Interviewer: What is the target, and where does the binder sit on it?

Designer: It is a bacterial methylated-DNA--[protein]-cysteine S-methyltransferase, a DNA repair protein. The binder is a nanobody, modelled against a site made of helices and neighbouring loops. All structures and outcomes here are predictions, so experiments might show something different.

Interviewer: The target sequence is: MTAFSERVYNCVRRVPRGRIINYGSVAALVGEPRAARGVGYALSHLPPGTDVPWWRVVNRRGAISTSRFNGLAQRQRAILESEGVEFDAEGEASWERFGWDPHA

The starting nanobody is: EVQLLESGGGEVQPGGSLRLSCAASGFTFSKEIMSWYRQAPGKQREWVSIINNKGKTYYAESVKGRFTISRDNAKNTLYLQMSSLRAEDTAVYYCARLRVYPSPGSDDGFYYWGQGTLVTVKP

The two are predicted to dock like this:
Amino acid sequence: MTAFSERVYNCVRRVPRGRIINYGSVAALVGEPRAARGVGYALSHLPPGTDVPWWRVVNRRGAISTSRFNGLAQRQRAILESEGVEFDAEGEASWERFGWDPHA
Amino acid sequence: EVQLLESGGGEVQPGGSLRLSCAASGFTFSKEIMSWYRQAPGKQREWVSIINNKGKTYYAESVKGRFTISRDNAKNTLYLQMSSLRAEDTAVYYCARLRVYPSPGSDDGFYYWGQGTLVTVKP
Repeated sequence: MTAFSERVYNCVRRVPRGRIINYGSVAALVGEPRAARGVGYALSHLPPGTDVPWWRVVNRRGAISTSRFNGLAQRQRAILESEGVEFDAEGEASWERFGWDPHA
Repeated sequence: EVQLLESGGGEVQPGGSLRLSCAASGFTFSKEIMSWYRQAPGKQREWVSIINNKGKTYYAESVKGRFTISRDNAKNTLYLQMSSLRAEDTAVYYCARLRVYPSPGSDDGFYYWGQGTLVTVKP
């Protein structure tokens, strides 16, 4: 586990239940604003049993970008909806309603 | 101890119906996200359906319109109503409870699993 990955995990742990953040915003918060792909990589390598709420990280549009293979995207959506997040007909959650602002 | 006990499998003709049940104990069933998976011989375990604690449901494309997941929180029981069964639905069906802290990927460690119930759709 790299120092970057550790910072990503600590950042994502701060996202409250029912709130979302995008990959680029996580990258910026950990001091690597160009490393959005690196955030995705770090989250995909989380060990089993982790408490990092990876499902709260979505793309810039507020949409789930994880694979639909074997129910992964549907699992993420089911978890977010269990936390109260709502998605529109295009599969996008409102940033105004559900975005996490770490500076507020 | 978490326990998940599937039942209701068996042999059925093409186009037939079966209802699978999963009796749950050892946790607060009504608060949990539950899922059905299946595994045909020699194949990877395949997600079938998921139901969250608020009753929202999602289905694999291969079973949409034919399978209905439901839950009875008073009986701590998860159901899968299967209709219009086809040969490709032949598999061991597993009840699964989502773990509290899942990580991404297809790791079986993300669920507590039952022992499975066999569904055979005759040719």

Numbering is sequential along each chain, with no antibody scheme. Each round makes swaps in the parent, the best binder so far. What does the first parent touch?

Designer: Its CDR2 loop, with Ile33 of CDR1 and Leu98 of CDR3, lies along the target helix spanning Gln74 to Ser82. Framework residue Trp47 meets target Asn70, and CDR3 reaches over to the patch around target Trp54.

Interviewer: The first round changes Ser103 to Leu and Pro104 to Ile in CDR3. Does the binder attach better?

Designer: No, it is predicted to attach less well. In the parent, Pro104 rests against target Leu43, Ser44 and Trp54, while Ser103 only grazes the surface. The variant cannot be placed reliably. Losing proline's rigidity may matter, but the two swaps aren't separated.

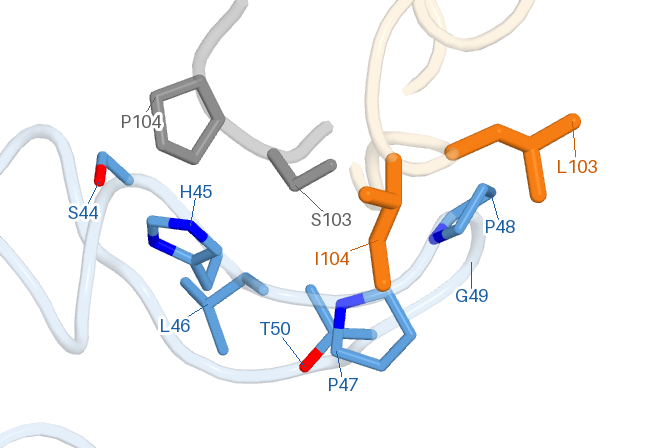
Ser103 to Leu and Pro104 to Ile, laid onto the parent's pose near target Ser44 to Thr50, with old side chains gray, new ones orange and target residues blue. Throughout, dashed lines are the polar contacts of just the one model drawn; the description keeps to bonds found in a majority of the models.

Interviewer: Would Ile50 to Phe in CDR2, with Pro104 to His, improve on the parent?

Designer: No, the prediction is a large setback. Ile50 fits against target Arg75 and Ala78, and the variant has no dependable binding position. A phenyl ring may be too bulky that close to the helix, though the histidine could also be responsible.

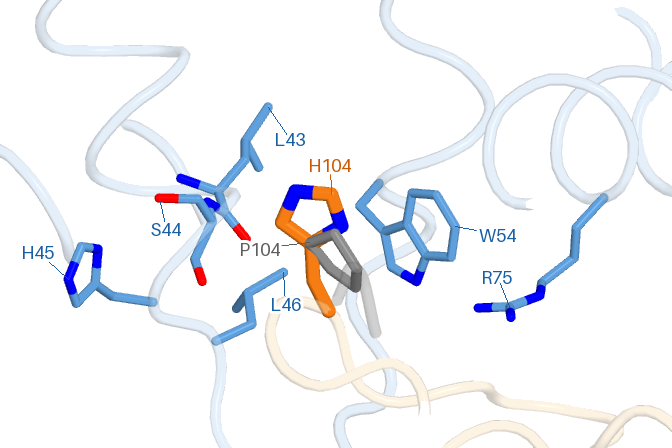
Pro104 to His, near target Leu43, Ser44 and Trp54.

Interviewer: True or false: with Lys54 to Ile in CDR2, variant and parent bind about equally.

Designer: True, as modelled. The lysine only skims target Glu81, Ser82 and Gly84, and isoleucine just brushes Glu81, so little seems at stake. Elsewhere, binder Asp107 gains contact with target Phe69, and binder Trp47 loses its hold on target Asn70. The parent stays.

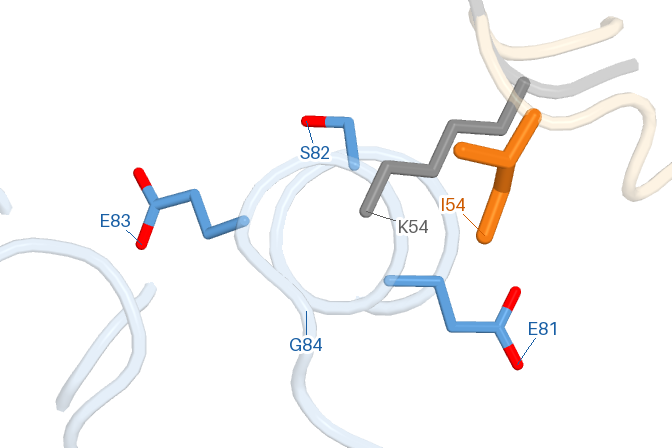
Lys54 to Ile, beside target Glu81, Ser82 and Gly84.

Interviewer: After Asn52 to Leu in CDR2 and Pro104 to Ile, does the binder attach better?

Designer: No, predicted attachment is far weaker, with no trustworthy pose. Asn52 hydrogen-bonds to the backbone of target Ala78 and touches target Ser82. Leucine is similar in size, but its side chain cannot make that bond. That is a plausible cost, mixed here with the effect of replacing proline.

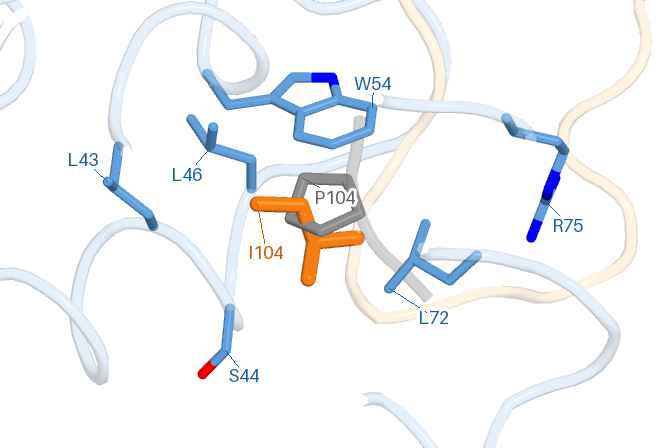
Pro104 to Ile, near target Leu43, Ser44 and Trp54.

Interviewer: Would Tyr101 to Phe with Ser106 to Gly, both in CDR3, be an improvement?

Designer: No, a computed setback. Tyr101 lies against target Thr50 and Asp51, and Ser106 hardly reaches target Leu72. Both swaps remove a hydroxyl, and glycine can loosen a loop, but the variant's placement is too uncertain to show what matters.

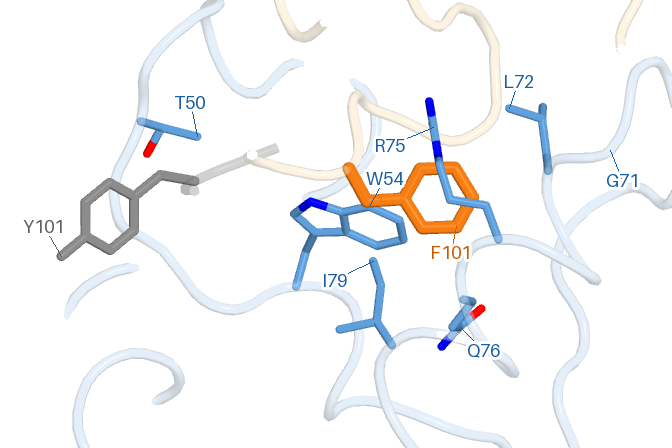
Tyr101 to Phe, laid onto the parent's pose, with target Thr50, Trp54 and Arg75.

Interviewer: Suppose I claim that Tyr58 to Phe, in CDR2, leaves binding about the same.

Designer: False; the variant is predicted to bind worse. Tyrosine lays its ring along target Gln74, Arg77 and Ala78 and hydrogen-bonds to Arg77 and Glu81. Phenylalanine keeps that ring packing but loses the hydrogen bonds and its contact with Glu81. Since only the hydroxyl is removed, its bonds to these charged residues appear to be valuable.

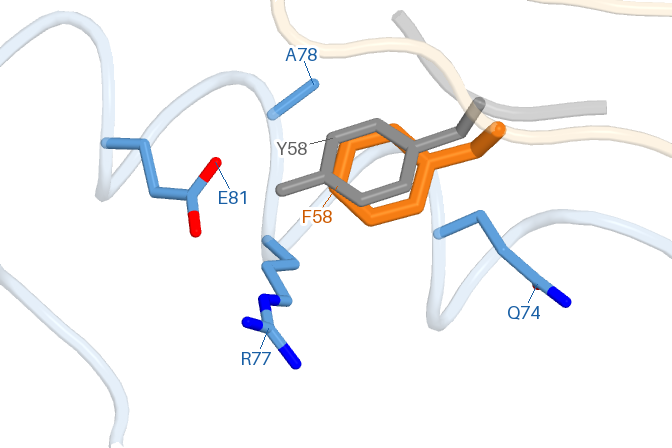
Tyr58 to Phe, against target Gln74, Arg77, Ala78 and Glu81.

Interviewer: Does Asn53 to Thr in CDR2, with Pro104 to Arg, make it attach better?

Designer: No, it is expected to attach about as before. Threonine adds hydrogen bonds to target Ser82, which asparagine simply leans on. Arginine keeps contact with target Trp54 but gives up Leu43 and Ser44, and binder Trp47 loses its backbone bond to target Asn70. Gains and losses may cancel, and neither swap is kept from this round.

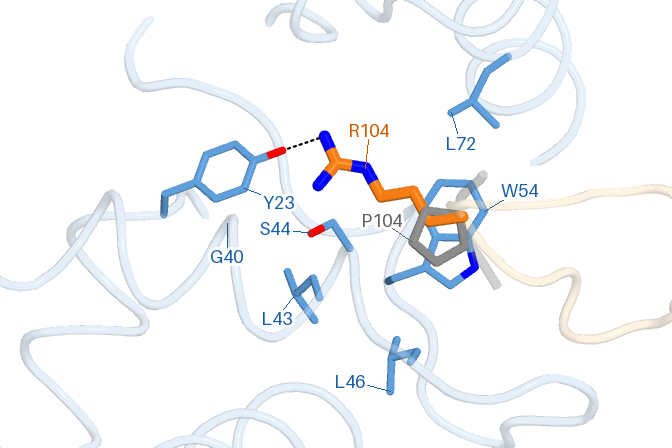
Pro104 to Arg, near target Leu43, Ser44 and Trp54.

Interviewer: Would Gly105 to Pro in CDR3 give us a better binder?

Designer: No, it is a predicted setback, without a reliable pose. The glycine makes only glancing contact with target Leu72, so contacts don't explain this. Perhaps the loop needs a backbone shape that glycine allows and proline forbids.

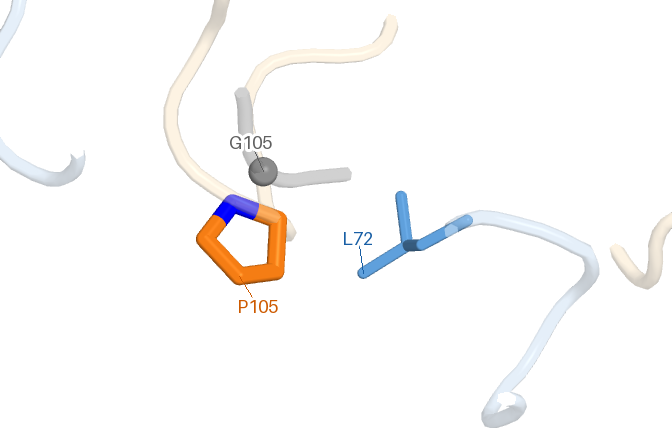
Gly105 to Pro, laid onto the parent's pose beside target Leu72.

Interviewer: True or false: Ile33 to Thr in CDR1 binds about as well as the parent.

Designer: False; modelled binding is worse. Ile33 makes a hydrophobic contact with target Ile79. Threonine is also branched, but smaller and polar, so it probably covers that residue poorly. The variant has no clear placement to confirm this.

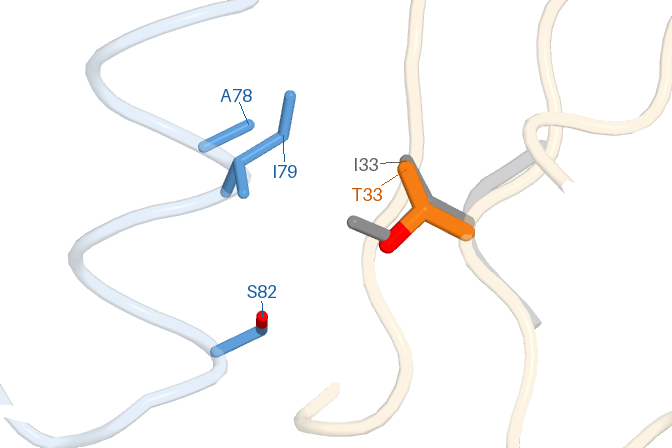
Ile33 to Thr, near target Ala78, Ile79 and Ser82.

Interviewer: With Ile50 to Leu and Tyr58 to Phe together, is attachment better?

Designer: No, it is predicted to be far poorer, and the pose becomes uncertain. Both parent residues sit against the target helix around Ala78. The phenylalanine swap alone costs less, which suggests that leucine's different branching adds to the damage, at least in this pairing.

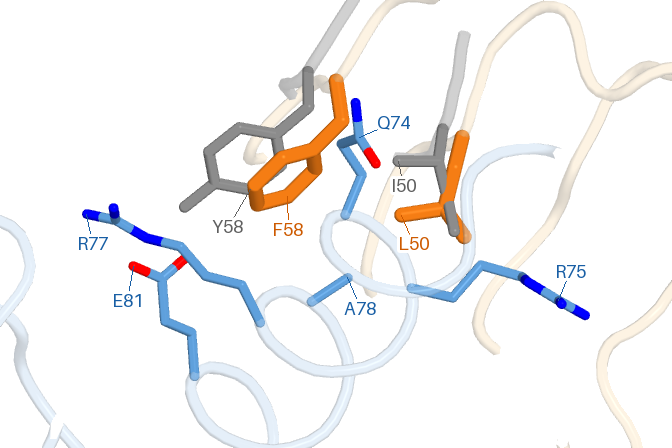
Ile50 to Leu and Tyr58 to Phe, with target Gln74, Arg75, Arg77, Ala78 and Glu81.

Interviewer: Would trading the parent for Tyr58 to Asn help?

Designer: No, that is a large computed setback, with no settled pose. Asparagine can form hydrogen bonds, but it is probably too short to reach target Arg77 and Glu81 as tyrosine does, and it has no ring to lay on the helix.

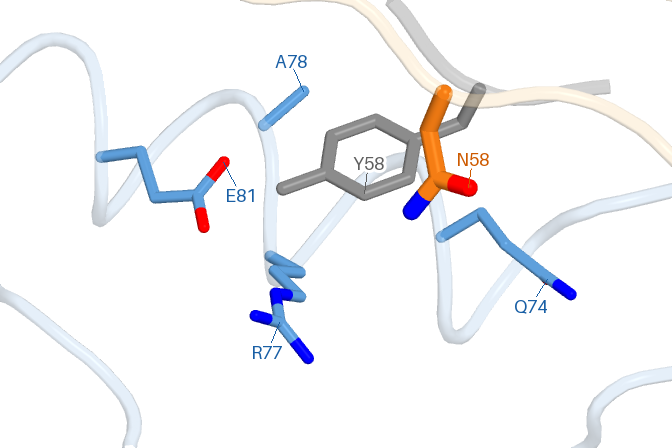
Tyr58 to Asn, near target Gln74, Arg77, Ala78 and Glu81.

Interviewer: My claim is that Tyr58 to Arg binds about like the parent.

Designer: False; predicted binding is far worse, again without a credible placement. Arginine could in principle pair with target Glu81, but it would also bring positive charge near target Arg77. Tyrosine's neutral hydroxyl can both donate and accept hydrogen bonds, which seems to suit that mixed pair.

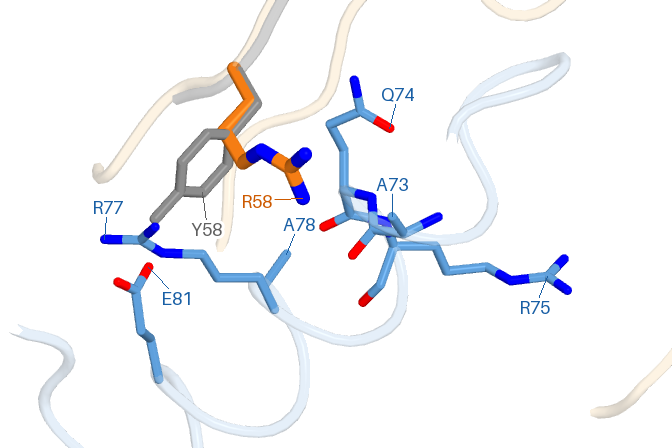
Tyr58 to Arg, laid onto the parent's pose near target Gln74, Arg77 and Glu81.

Interviewer: After Lys56 to Ser in CDR2, does the binder attach better?

Designer: Yes, it is predicted to attach far better, and this becomes the parent. Lysine scarcely meets target Glu81, whereas serine hydrogen-bonds to it. In CDR3, Phe110 gains contact with target Trp54 and Tyr111 with target Arg75, while Tyr101 leaves target Thr50. The benefit may come from both the new bond and that wider adjustment.

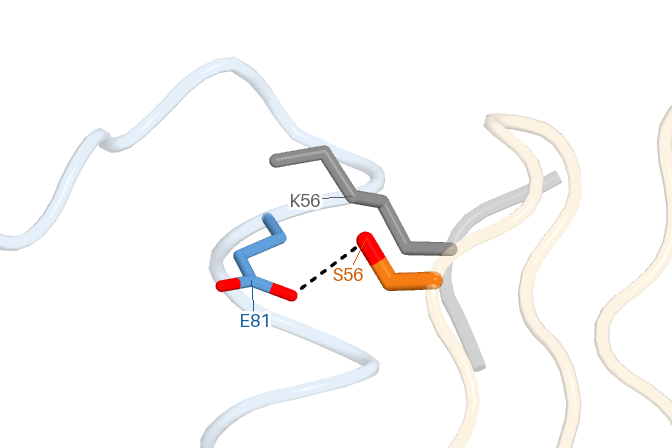
Lys56 to Ser, beside target Glu81.

Interviewer: Would Val100 to Pro with Pro104 to Arg, in CDR3, improve on this new parent?

Designer: Yes, a large predicted improvement, and both swaps are carried forward. Position 100 only brushes target Trp55 either way. At 104, proline's contacts with target Leu46 and Trp54 give way to arginine's with Ser44 and Trp54. Binder Tyr101 gains target Val52 and Pro53, and binder Asn52 picks up target Ser82. Meanwhile binder Ser103 lets go of target Pro47 and Pro48, and binder Tyr111 of target Arg75. The new proline may set the loop in a better shape, but neither swap is tested alone.

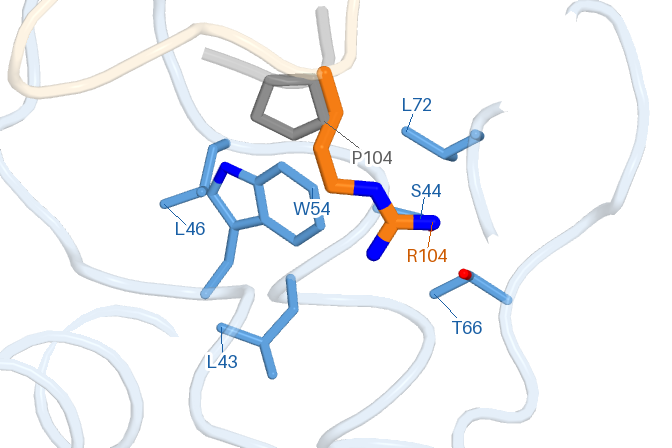
Pro104 to Arg, near target Ser44, Leu46 and Trp54.

Interviewer: True or false: Asp107 to Gly in CDR3 makes little difference to binding.

Designer: False; computed binding is far worse. In this parent, Asp107 forms a salt bridge with target Arg75, and glycine makes no lasting contact. Binder Trp47 also loses target Arg75, and binder Phe110 loses target Trp54. The charge pair may therefore help organize the packing around it.

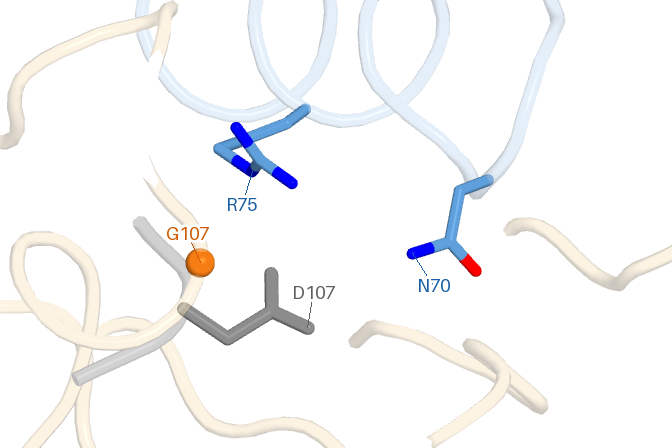
Asp107 to Gly, with target Asn70 and Arg75.

Interviewer: This round revisits Lys54 to Ile on the current parent. Does it attach better?

Designer: No, about as before in the prediction, so lysine stays. Contact shifts from target Ser82 with lysine to target Glu81 with isoleucine, and binder Asn52 also loses Ser82. A neutral result in two different parents suggests a tolerant position.

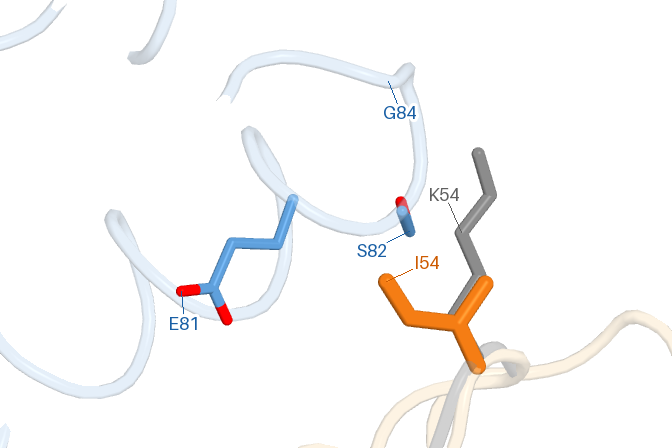
Lys54 to Ile, near target Glu81, Ser82 and Gly84.

Interviewer: Would Tyr101 to His with Pro102 to Trp, in CDR3, be a step forward?

Designer: No, a large modelled setback. Tyr101 spreads across target Asp51, Val52, Pro53 and Trp55, while histidine meets only Gly49. Pro102 touches target Trp55 and hydrogen-bonds through its backbone to target Trp54; tryptophan touches Trp54 without that bond. Binder Trp47, Asn52 and Arg104 lose interactions too. The loop's fit seems disrupted, though either swap could be the cause.

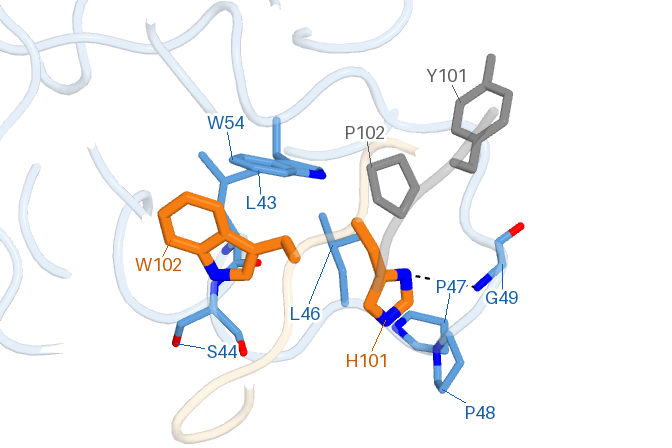
Tyr101 to His and Pro102 to Trp, with the parent laid onto the new pose near target Gly49 and Trp54.

Interviewer: True or false: Ser56 to Arg and the parent bind about equally.

Designer: True, by prediction, so serine stays. Arginine replaces the hydrogen bond to target Glu81 with packing and a salt bridge, but it sits near the like charge of target Arg77, which may offset any gain. Since arginine is tolerated, length and charge alone can't explain the earlier lysine's poorer showing. Actually engaging Glu81 looks more important.

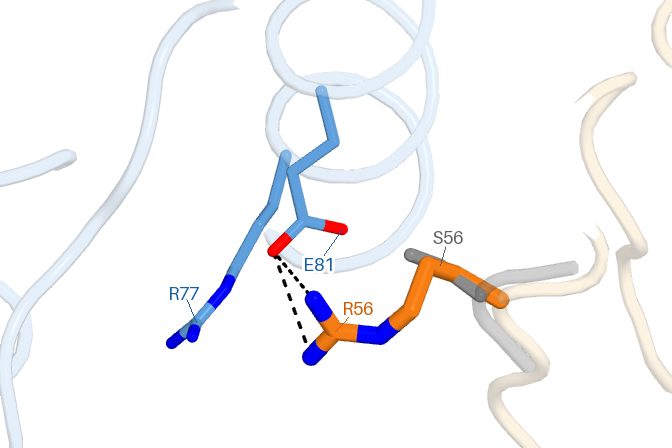
Ser56 to Arg, beside target Arg77 and Glu81.

Interviewer: Which design comes out best overall?

Designer: The one carrying Lys56 to Ser, Val100 to Pro and Pro104 to Arg. It is predicted to bind far better than the start, with a confidently modelled interface. Its sequence is: EVQLLESGGGEVQPGGSLRLSCAASGFTFSKEIMSWYRQAPGKQREWVSIINNKGSTYYAESVKGRFTISRDNAKNTLYLQMSSLRAEDTAVYYCARLRPYPSRGSDDGFYYWGQGTLVTVKP

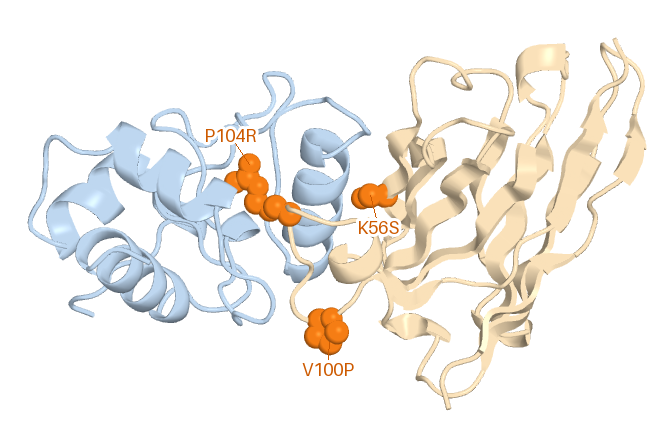
The whole final complex, with the target pale blue, the binder pale orange and side chains that differ from the start as orange spheres.

Interviewer: So what does this target want from a binder?

Designer: Along the target helix, the predictions favor close hydrophobic packing bordered by well-placed polar groups. Binder Ile33, Ile50 and Leu98 cover the area around target Ala78 and Ile79, and binder Asn52 bonds to the helix backbone. Binder Tyr58 supplies both a ring and a hydroxyl, and position 56 does best with a side chain that engages target Glu81. Target Arg75 favors an acidic partner at binder position 107, with binder Tyr37, Trp47 and Phe110 around it.

At the target's Trp54 patch, the predictions favor a CDR3 that keeps Tyr101, Pro102 and Gly105 and pairs Pro100 with Arg104. Binder position 54 accepts either lysine or isoleucine. The results argue against replacing binder Tyr58, removing the Asp107 side chain, putting a small polar residue at 33 or placing proline at 105. Swaps at binder positions 50, 52, 101 and 102 also look risky, though that evidence comes only from paired changes.